Biochemist: How does the starting antibody Fv sit on its target, the molybdopterin synthase sulfur carrier subunit?

Starting design: VH: EVQLVESGGGLVQPGGSLRLSCAASGFTGDINIDHWVRQAPGKGLEWVAGIFTYGGDIYYADSVKGRFTISADTSKNTAYLQMNSLRAEDTAVYYCARADLRTTDGMDYWGQGTLVTVSS VL: DIQMTQSPSSLSASVGDRVTITCRASQDILDFTAWYQQKPGKAPKLLISWADELQSGVPSRFSGSGSGTDFTLTISSLQPEDFATYYCQQTFSGPMTFGQGTKVEIK

Target: MVTVRYFAGARDAAGTETESVDATTAGELHAALVARHPALADVLPRCSLLVGGIRASTDATPIGTDETVDVLPPFAGG

Predicted structure:
């Protein structure tokens, strides 16, 4: 299980500030979050995912168990 | 209790330099974006620069790129704007602002502003 | 850079009127728009983020709407303390540009 934290506009789209999700890569996590929160489908591609404070550069980026993943707004992600 | 306080404004000749500081106090979180926004006399707001130290992102307006440098010292909870090669059109009140990303991506905290005058 | 075009530049209205200010982005920015109020001699105050999320402590007569390129700030019943200049801002990407502002004058 990974802990997901949503920030700013991503929090609004998800309808929650935090949740626990099963995923082992950034790509898996992206798909799981969209499945849980359809409103994220348009928002997430413009957000950055930070795994333990480090920006995930690819869908293959590994996520360890009990990691925290931050979902950050587009301007922070570039 | 929550405050942003700018300092470092003043009168400077064209081509000169100033360094602005933005000291933050009373904040409980560390996932913030610090911004500088300026307002020329009688004019609207102009975004100048932003820094997100947690993610490492820095952005500048085209009008200041290459002349201004934004930085932060997280141990002092202070952001800085180094302004070099100043021009008359840089004359403005400079505000620092902070977005607390836990609640908003807008600038929910603002300082009082510091005046920078660039004049011969 | 994303341009934010705000209209009108100014307006006059009476207490109790419904006031509408619009902002158009030069490209699709989803809902990444903020609205600010600025009174003379004061720093701006955030009213709305993400197009329609009212900031804590902001009166419920203020509301926002829109997505994509067209955004609206509405004051449902104008009050004397709402005399101010209002700005939209895109929060989609840096540079995070502001609209040119709308001055609201109370008759």
């Amino acid at each position: 299980m990974v802990t997901v934290r949503y920030f700013a506009g991503a929090r609004d789209a998800a309808g929650t500030e935090t949740e626990s999700v099963d995923a082992t890569t950034a790509g898996e996590l992206h798909a799981a979050l969209v499945a849980r929160h359809p409103a994220l489908a348009d928002v997430l591609p413009r957000c950055s995912l930070l795994v333990g404070g480090i920006r995930a550069s690819t869908d293959a980026t590994p996520i360890g168990t009990d990691e925290t993943v931050d979902v950050l707004p587009p301007f922070a992600g570039g | 209790e929550v405050q942003l306080v700018e300092s470092g404004g003043g009168l400077v000749q064209p081509g000169g330099s100033l360094r602005l500081s933005c000291a933050a106090s009373g904040f409980t979180g560390d996932i913030n974006i610090d911004h500088w926004v300026r307002q020329a006399p009688g004019k609207g707001l102009e975004w100048v620069a932003g820094i997100f130290t947690y993610g490492g992102d820095i952005y500048y307006a085209d009008s200041v790129k290459g002349r201004f440098t934004i930085s932060a010292d997280t141990s002092k909870n202070t952001a800085y704007l180094q302004m070099n090669s100043l021009r008359a059109e840089d004359t403005a009140v400079y505000y620092c602002a902070r977005a607390d990303l836990r609640t908003t991506d807008g600038m929910d905290y603002w300082g009082q502003g510091t005046l920078v005058t660039v004049s011969s | 850079d994303i341009q934010m075009t705000q209209s009108p530049s100014s307006l006059s209205a009476s207490v109790g009127d419904r006031v509408t200010i619009t902002c158009r982005a030069s490209q699709d920015i989803l809902d990444f728009t903020a609205w600010y109020q600025q009174k003379p001699g004061k720093a701006p105050k955030l009213l709305i983020s993400w197009a329609d999320e009212l900031q804590s402590g902001v009166p419920s007569r203020f509301s926002g709407s829109g997505s994509g390129t067209d955004f609206t700030l509405t004051i449902s019943s104008l009050q004397p303390e709402d005399f101010a200049t209002y700005y939209c801002q895109q929060t989609f990407s840096g540079p995070m540009t502001f609209g040119q502002g709308t001055k609201v004058e109370i008759k």

Structural biologist: All structures and binding effects here are computed, and none has been tested experimentally. Numbering is sequential along each chain; HC and LC mark the antibody's heavy and light chains, and unprefixed residues are the target's.

HC I33, HC H35, HC Y59 and LC M96 gather around F75, near the target's C terminus. The third HC loop lies along F7, A8 and R11, while the second reaches L50, R55, D70 and L72. LC aromatic rings cover G9, D12, R46 and P74.

Biochemist: What happens with HC I33T + HC D105N + LC M96P?

Structural biologist: Computed binding goes down, so the starting design remains the current lead. HC I33 and LC M96 normally touch F75, and HC D105 touches A8. Threonine and proline may cover the F75 ring less well, but the variant has no reliable pose to confirm that.

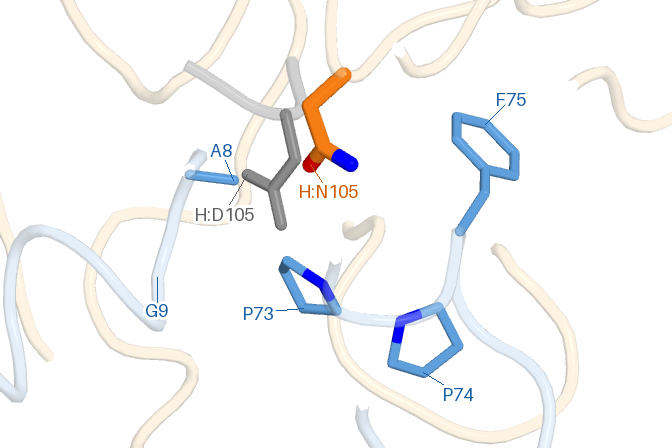
HC D105N near A8, G9 and P73 to F75, with the old side chain gray, the new one orange and target residues blue. These views use one predicted model apiece and draw its polar contacts as dashes; only those that persist from model to model count as bonds in the text.

Biochemist: And LC F92W + LC G94E?

Structural biologist: Predicted affinity increases, and both carry forward. In the third LC loop, tryptophan keeps phenylalanine's contact with R46 and also reaches P74, while LC E94, like the glycine, only grazes F75. The broader ring plausibly helps, though neither substitution is tested alone.

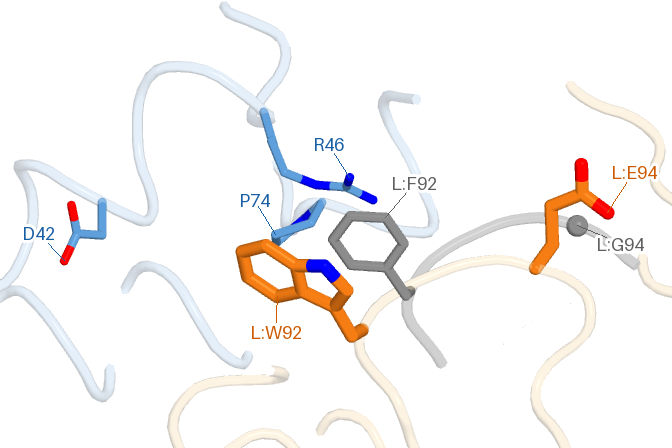
LC F92W + LC G94E with D42, R46 and P74.

Biochemist: What about HC A99T + HC T103I + LC T91I?

Structural biologist: The modelled interface improves, making this the current lead. Before and after, HC 99 has no lasting target contact, HC 103 brushes R11 and LC 91 brushes F75. Nearby, HC D105 gains packing against P73 and HC L101 loses it against A8. These contacts don't readily explain the gain.

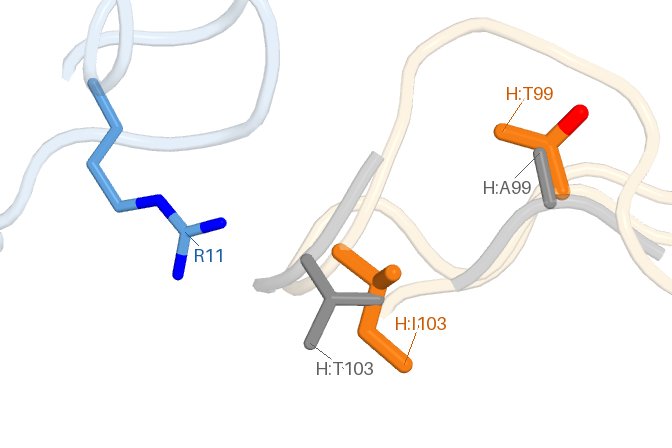
HC T103I + HC A99T with R11.

Biochemist: How does HC G55E + LC F32K + LC W92Y fare?

Structural biologist: It is much less likely to bind, by the model, and is dropped without a trustworthy pose. In the current lead, the HC G55 backbone hydrogen-bonds to R55, LC F32 rests against G9, V43 and P74, and LC W92 covers R46 and P74. Lysine may be poorly suited to the nonpolar patch under LC 32.

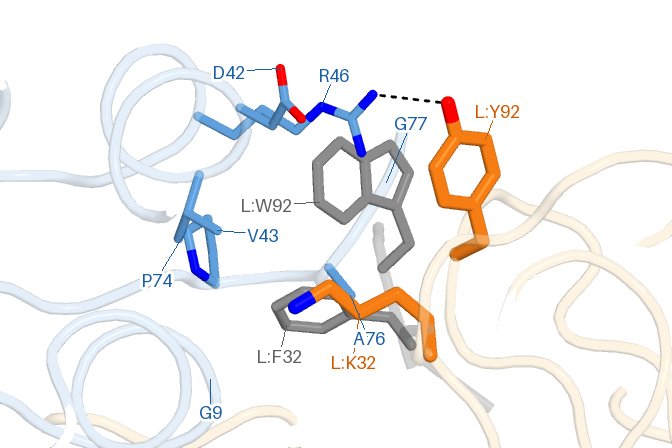
LC W92Y + LC F32K near G9, V43, R46 and P74.

Biochemist: And HC I31P + HC D105W + LC W50Y?

Structural biologist: Computed binding falls steeply, so none is kept. HC I31 ordinarily meets F7, HC D105 hydrogen-bonds to the G9 backbone, and LC W50 spans A8, G9 and D12. A bulky HC W105 might crowd the start of that helix, but the variant's placement is uncertain.

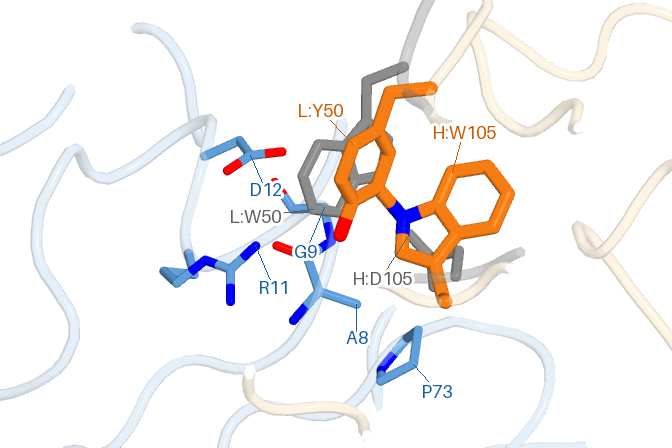
HC D105W + LC W50Y near A8, G9, D12 and P73.

Biochemist: What does HC G55Y + HC L101Q + HC T104W + LC W92F do?

Structural biologist: It is predicted to bind far more weakly and is set aside. No dependable pose emerges. Glutamine would bring a polar group where HC L101 meets F7 and P73, and the smaller LC 92 ring might give up P74.

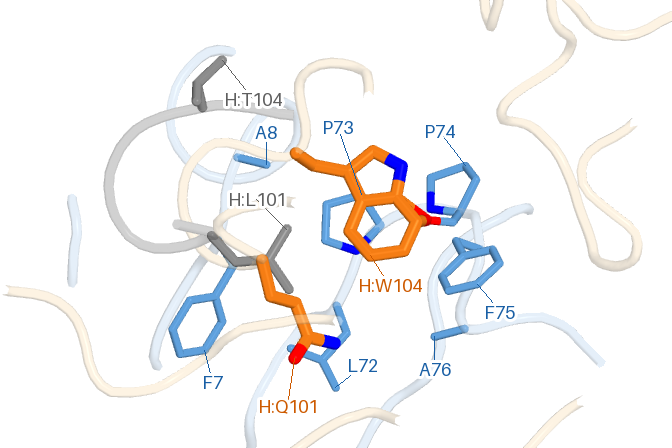
HC L101Q + HC T104W near F7, A8 and L72 to A76.

Biochemist: And HC I33S + HC G55T + HC L101V + LC F32Y?

Structural biologist: The modelled interface deteriorates greatly, and the current lead stands. HC S33 still touches F75, but HC T55 trades a backbone hydrogen bond to R55 for packing. HC V101 no longer reaches F7, LC Y32 loses G9 and P74, and HC F52 leaves L72 and A76. New contacts elsewhere apparently cannot offset the lost nonpolar packing.

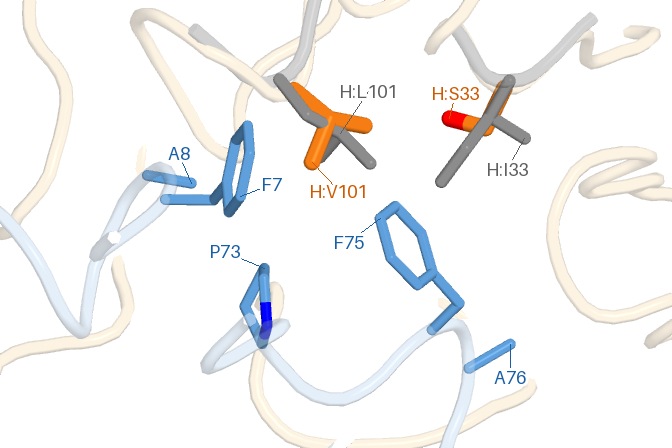
HC L101V + HC I33S near F7, P73 and F75.

Biochemist: What about HC Y54L + HC Y59S + HC D105G + LC W50R?

Structural biologist: Predicted affinity decreases sharply, and the variant, which cannot be placed reliably, is discarded. The replaced HC side chains hydrogen-bond to D70 and the backbones of F75, A76 and G9, while LC W50 covers A8, G9 and D12. Removing them together probably strips away too much support.

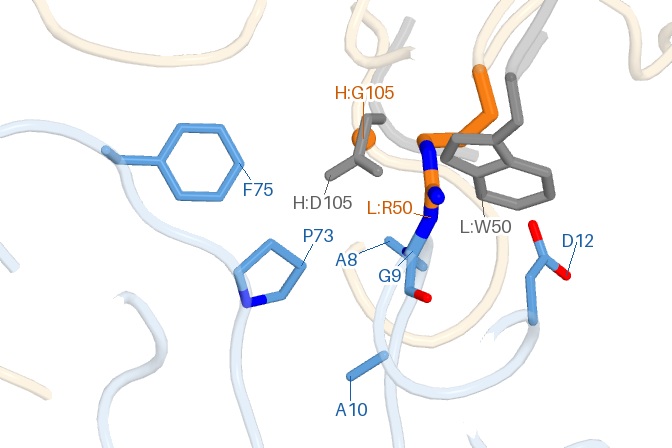
LC W50R + HC D105G near A8, G9, D12 and P73.

Biochemist: And HC I31F?

Structural biologist: Computed binding goes down, so isoleucine stays. From the first HC loop, phenylalanine keeps F7 and adds L72, but the backbone hydrogen bond between LC W92 and F75 disappears. Extra local contact need not improve the whole interface.

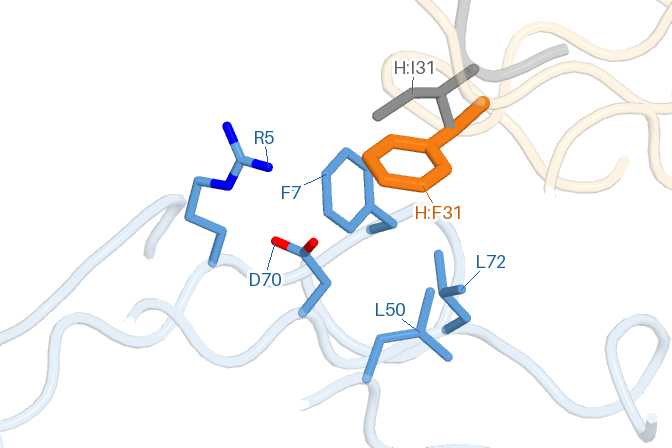
HC I31F near F7, L50 and L72.

Biochemist: And LC D31R?

Structural biologist: This variant is predicted to bind more tightly and becomes the current lead. The aspartate, in the first LC loop, sits near the similarly negative D12. Arginine finds no steady partner, so relief of repulsion is the likely benefit. The LC W92 bond to F75 vanishes here too, suggesting it is dispensable.

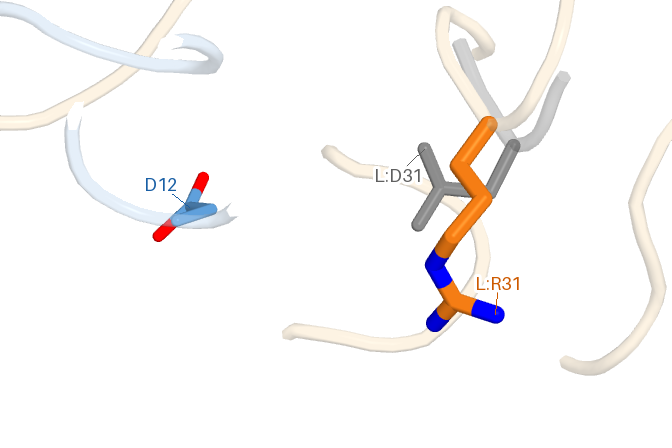
LC D31R with D12.

Biochemist: How about HC Y54P + HC D105N + LC W92F?

Structural biologist: Predicted affinity decreases greatly, and none is retained. Proline loses tyrosine's packing against L50 and D70 and its hydrogen bond to D70. Asparagine removes a negative charge near D12 but loses the G9 hydrogen bond, and phenylalanine keeps R46 without P74. Any of these losses could contribute.

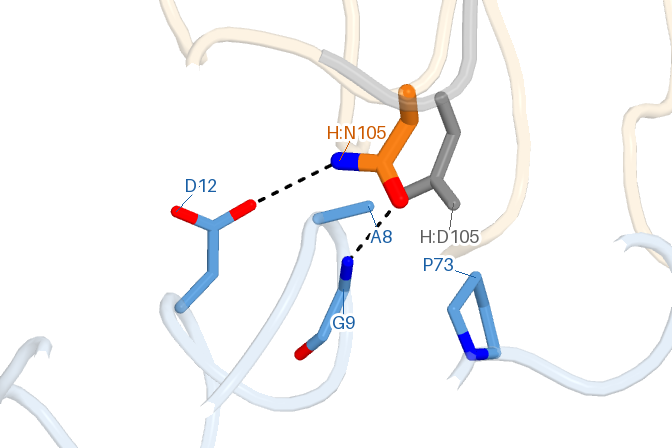
HC D105N with A8, G9, D12 and P73.

Biochemist: What happens with HC I31V + HC L101V + LC W92R + LC S93N?

Structural biologist: By the model, it is far less likely to bind, so the current lead holds. Without a credible pose, I can only infer that the valines shorten two side chains touching F7, while arginine puts positive charge beside R46. The original LC S93 only skims the target.

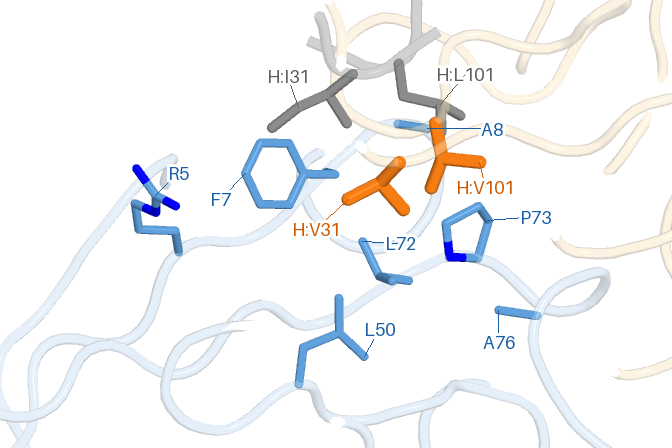
HC L101V + HC I31V near F7, A8, L72 and P73.

Biochemist: And HC I31F + HC G55E + HC G56D + LC L30I?

Structural biologist: Computed binding goes up, and all four carry forward. HC F31 reaches beyond F7 to L50 and L72, and HC E55 replaces a backbone hydrogen bond with a salt bridge to R55. HC 56 still lacks a steady contact, and LC 30 still touches D42 and V43. HC Y54 shifts its hydrogen bond from D70 to the G53 backbone. Since HC I31F alone is unfavorable in an earlier background, the salt bridge is a tempting explanation, but it isn't isolated.

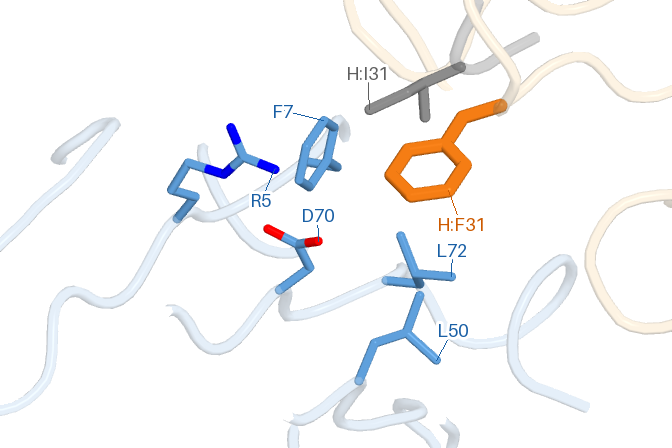
HC I31F with F7, L50, D70 and L72.

Biochemist: What about HC Y59F + LC W50L + LC I91V + LC W92F?

Structural biologist: It is predicted to bind much more weakly and is dropped, its pose unresolved. HC F59 lacks the hydroxyl that presumably bonds to the F75 backbone. Shrinking both tryptophans may uncover G9, D12, A13 and P74, whereas LC I91 has no stable contact to lose.

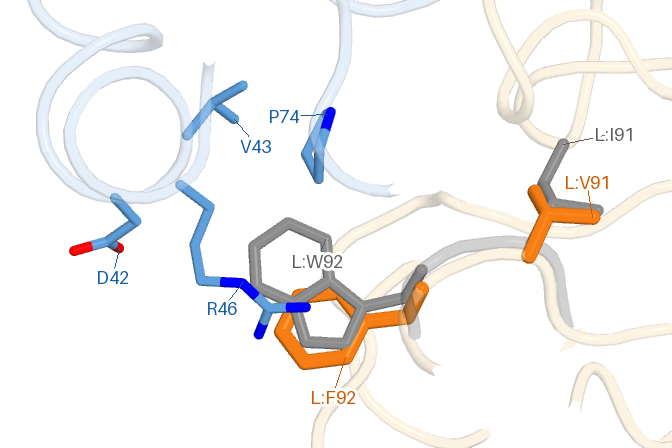
LC W92F + LC I91V, overlaid on the earlier design's pose, with D42, V43, R46 and P74.

Biochemist: And HC F31M + HC F52Y + LC F32K + LC E53D?

Structural biologist: The modelled interface deteriorates severely, leaving no convincing pose, and none is adopted. The variant alters rings that cover F7, L50, L72, V43 and P74, and shortens LC E53, which forms a salt bridge with R11. LC F32K is again suspect, though never tested alone.

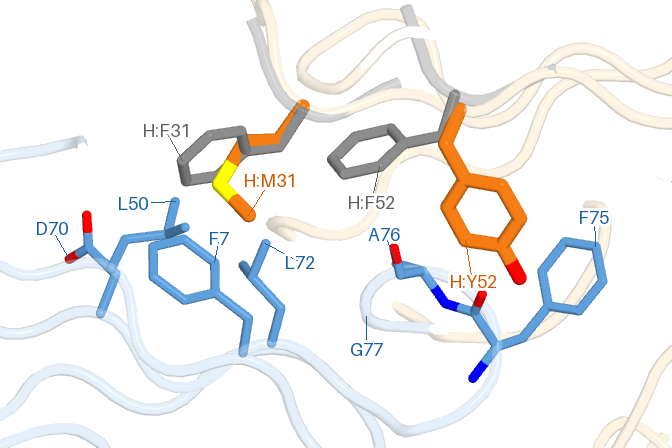
HC F31M + HC F52Y, overlaid on the earlier design's pose, near F7, L50, L72 and A76.

Biochemist: Which design comes out best?

Structural biologist: The current lead, predicted to bind far more tightly than the start. It carries HC I31F + G55E + G56D + A99T + T103I and LC L30I + D31R + T91I + F92W + G94E, and its interface is modelled with confidence.

Final design: VH: EVQLVESGGGLVQPGGSLRLSCAASGFTGDFNIDHWVRQAPGKGLEWVAGIFTYEDDIYYADSVKGRFTISADTSKNTAYLQMNSLRAEDTAVYYCARTDLRITDGMDYWGQGTLVTVSS VL: DIQMTQSPSSLSASVGDRVTITCRASQDIIRFTAWYQQKPGKAPKLLISWADELQSGVPSRFSGSGSGTDFTLTISSLQPEDFATYYCQQIWSEPMTFGQGTKVEIK

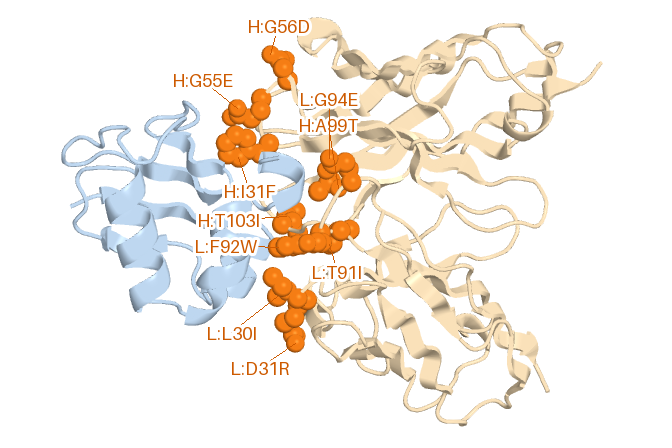
The final complex, with the target pale blue, the antibody pale orange and side chains that differ from the start as orange spheres.

Biochemist: So what does this target want from a binder?

Structural biologist: The predictions favor broad nonpolar coverage: HC I33, HC Y59 and LC M96 around F75, HC F31 and HC F52 across F7, L50 and L72, and HC L101 against P73. They favor LC F32 and LC W92 beside P74, and LC W50 over the helix at G9. Among polar features, they favor acidic HC 55 and HC 57 facing R55, LC E53 facing R11, and hydrogen bonds to the target backbone from HC Y54, HC Y59 and HC D105.

They argue against aspartate at LC 31, near D12. With less certainty, because those substitutions come in groups, they also disfavor shrinking the main packing side chains or putting positive charge at LC 32, LC 50 or LC 92.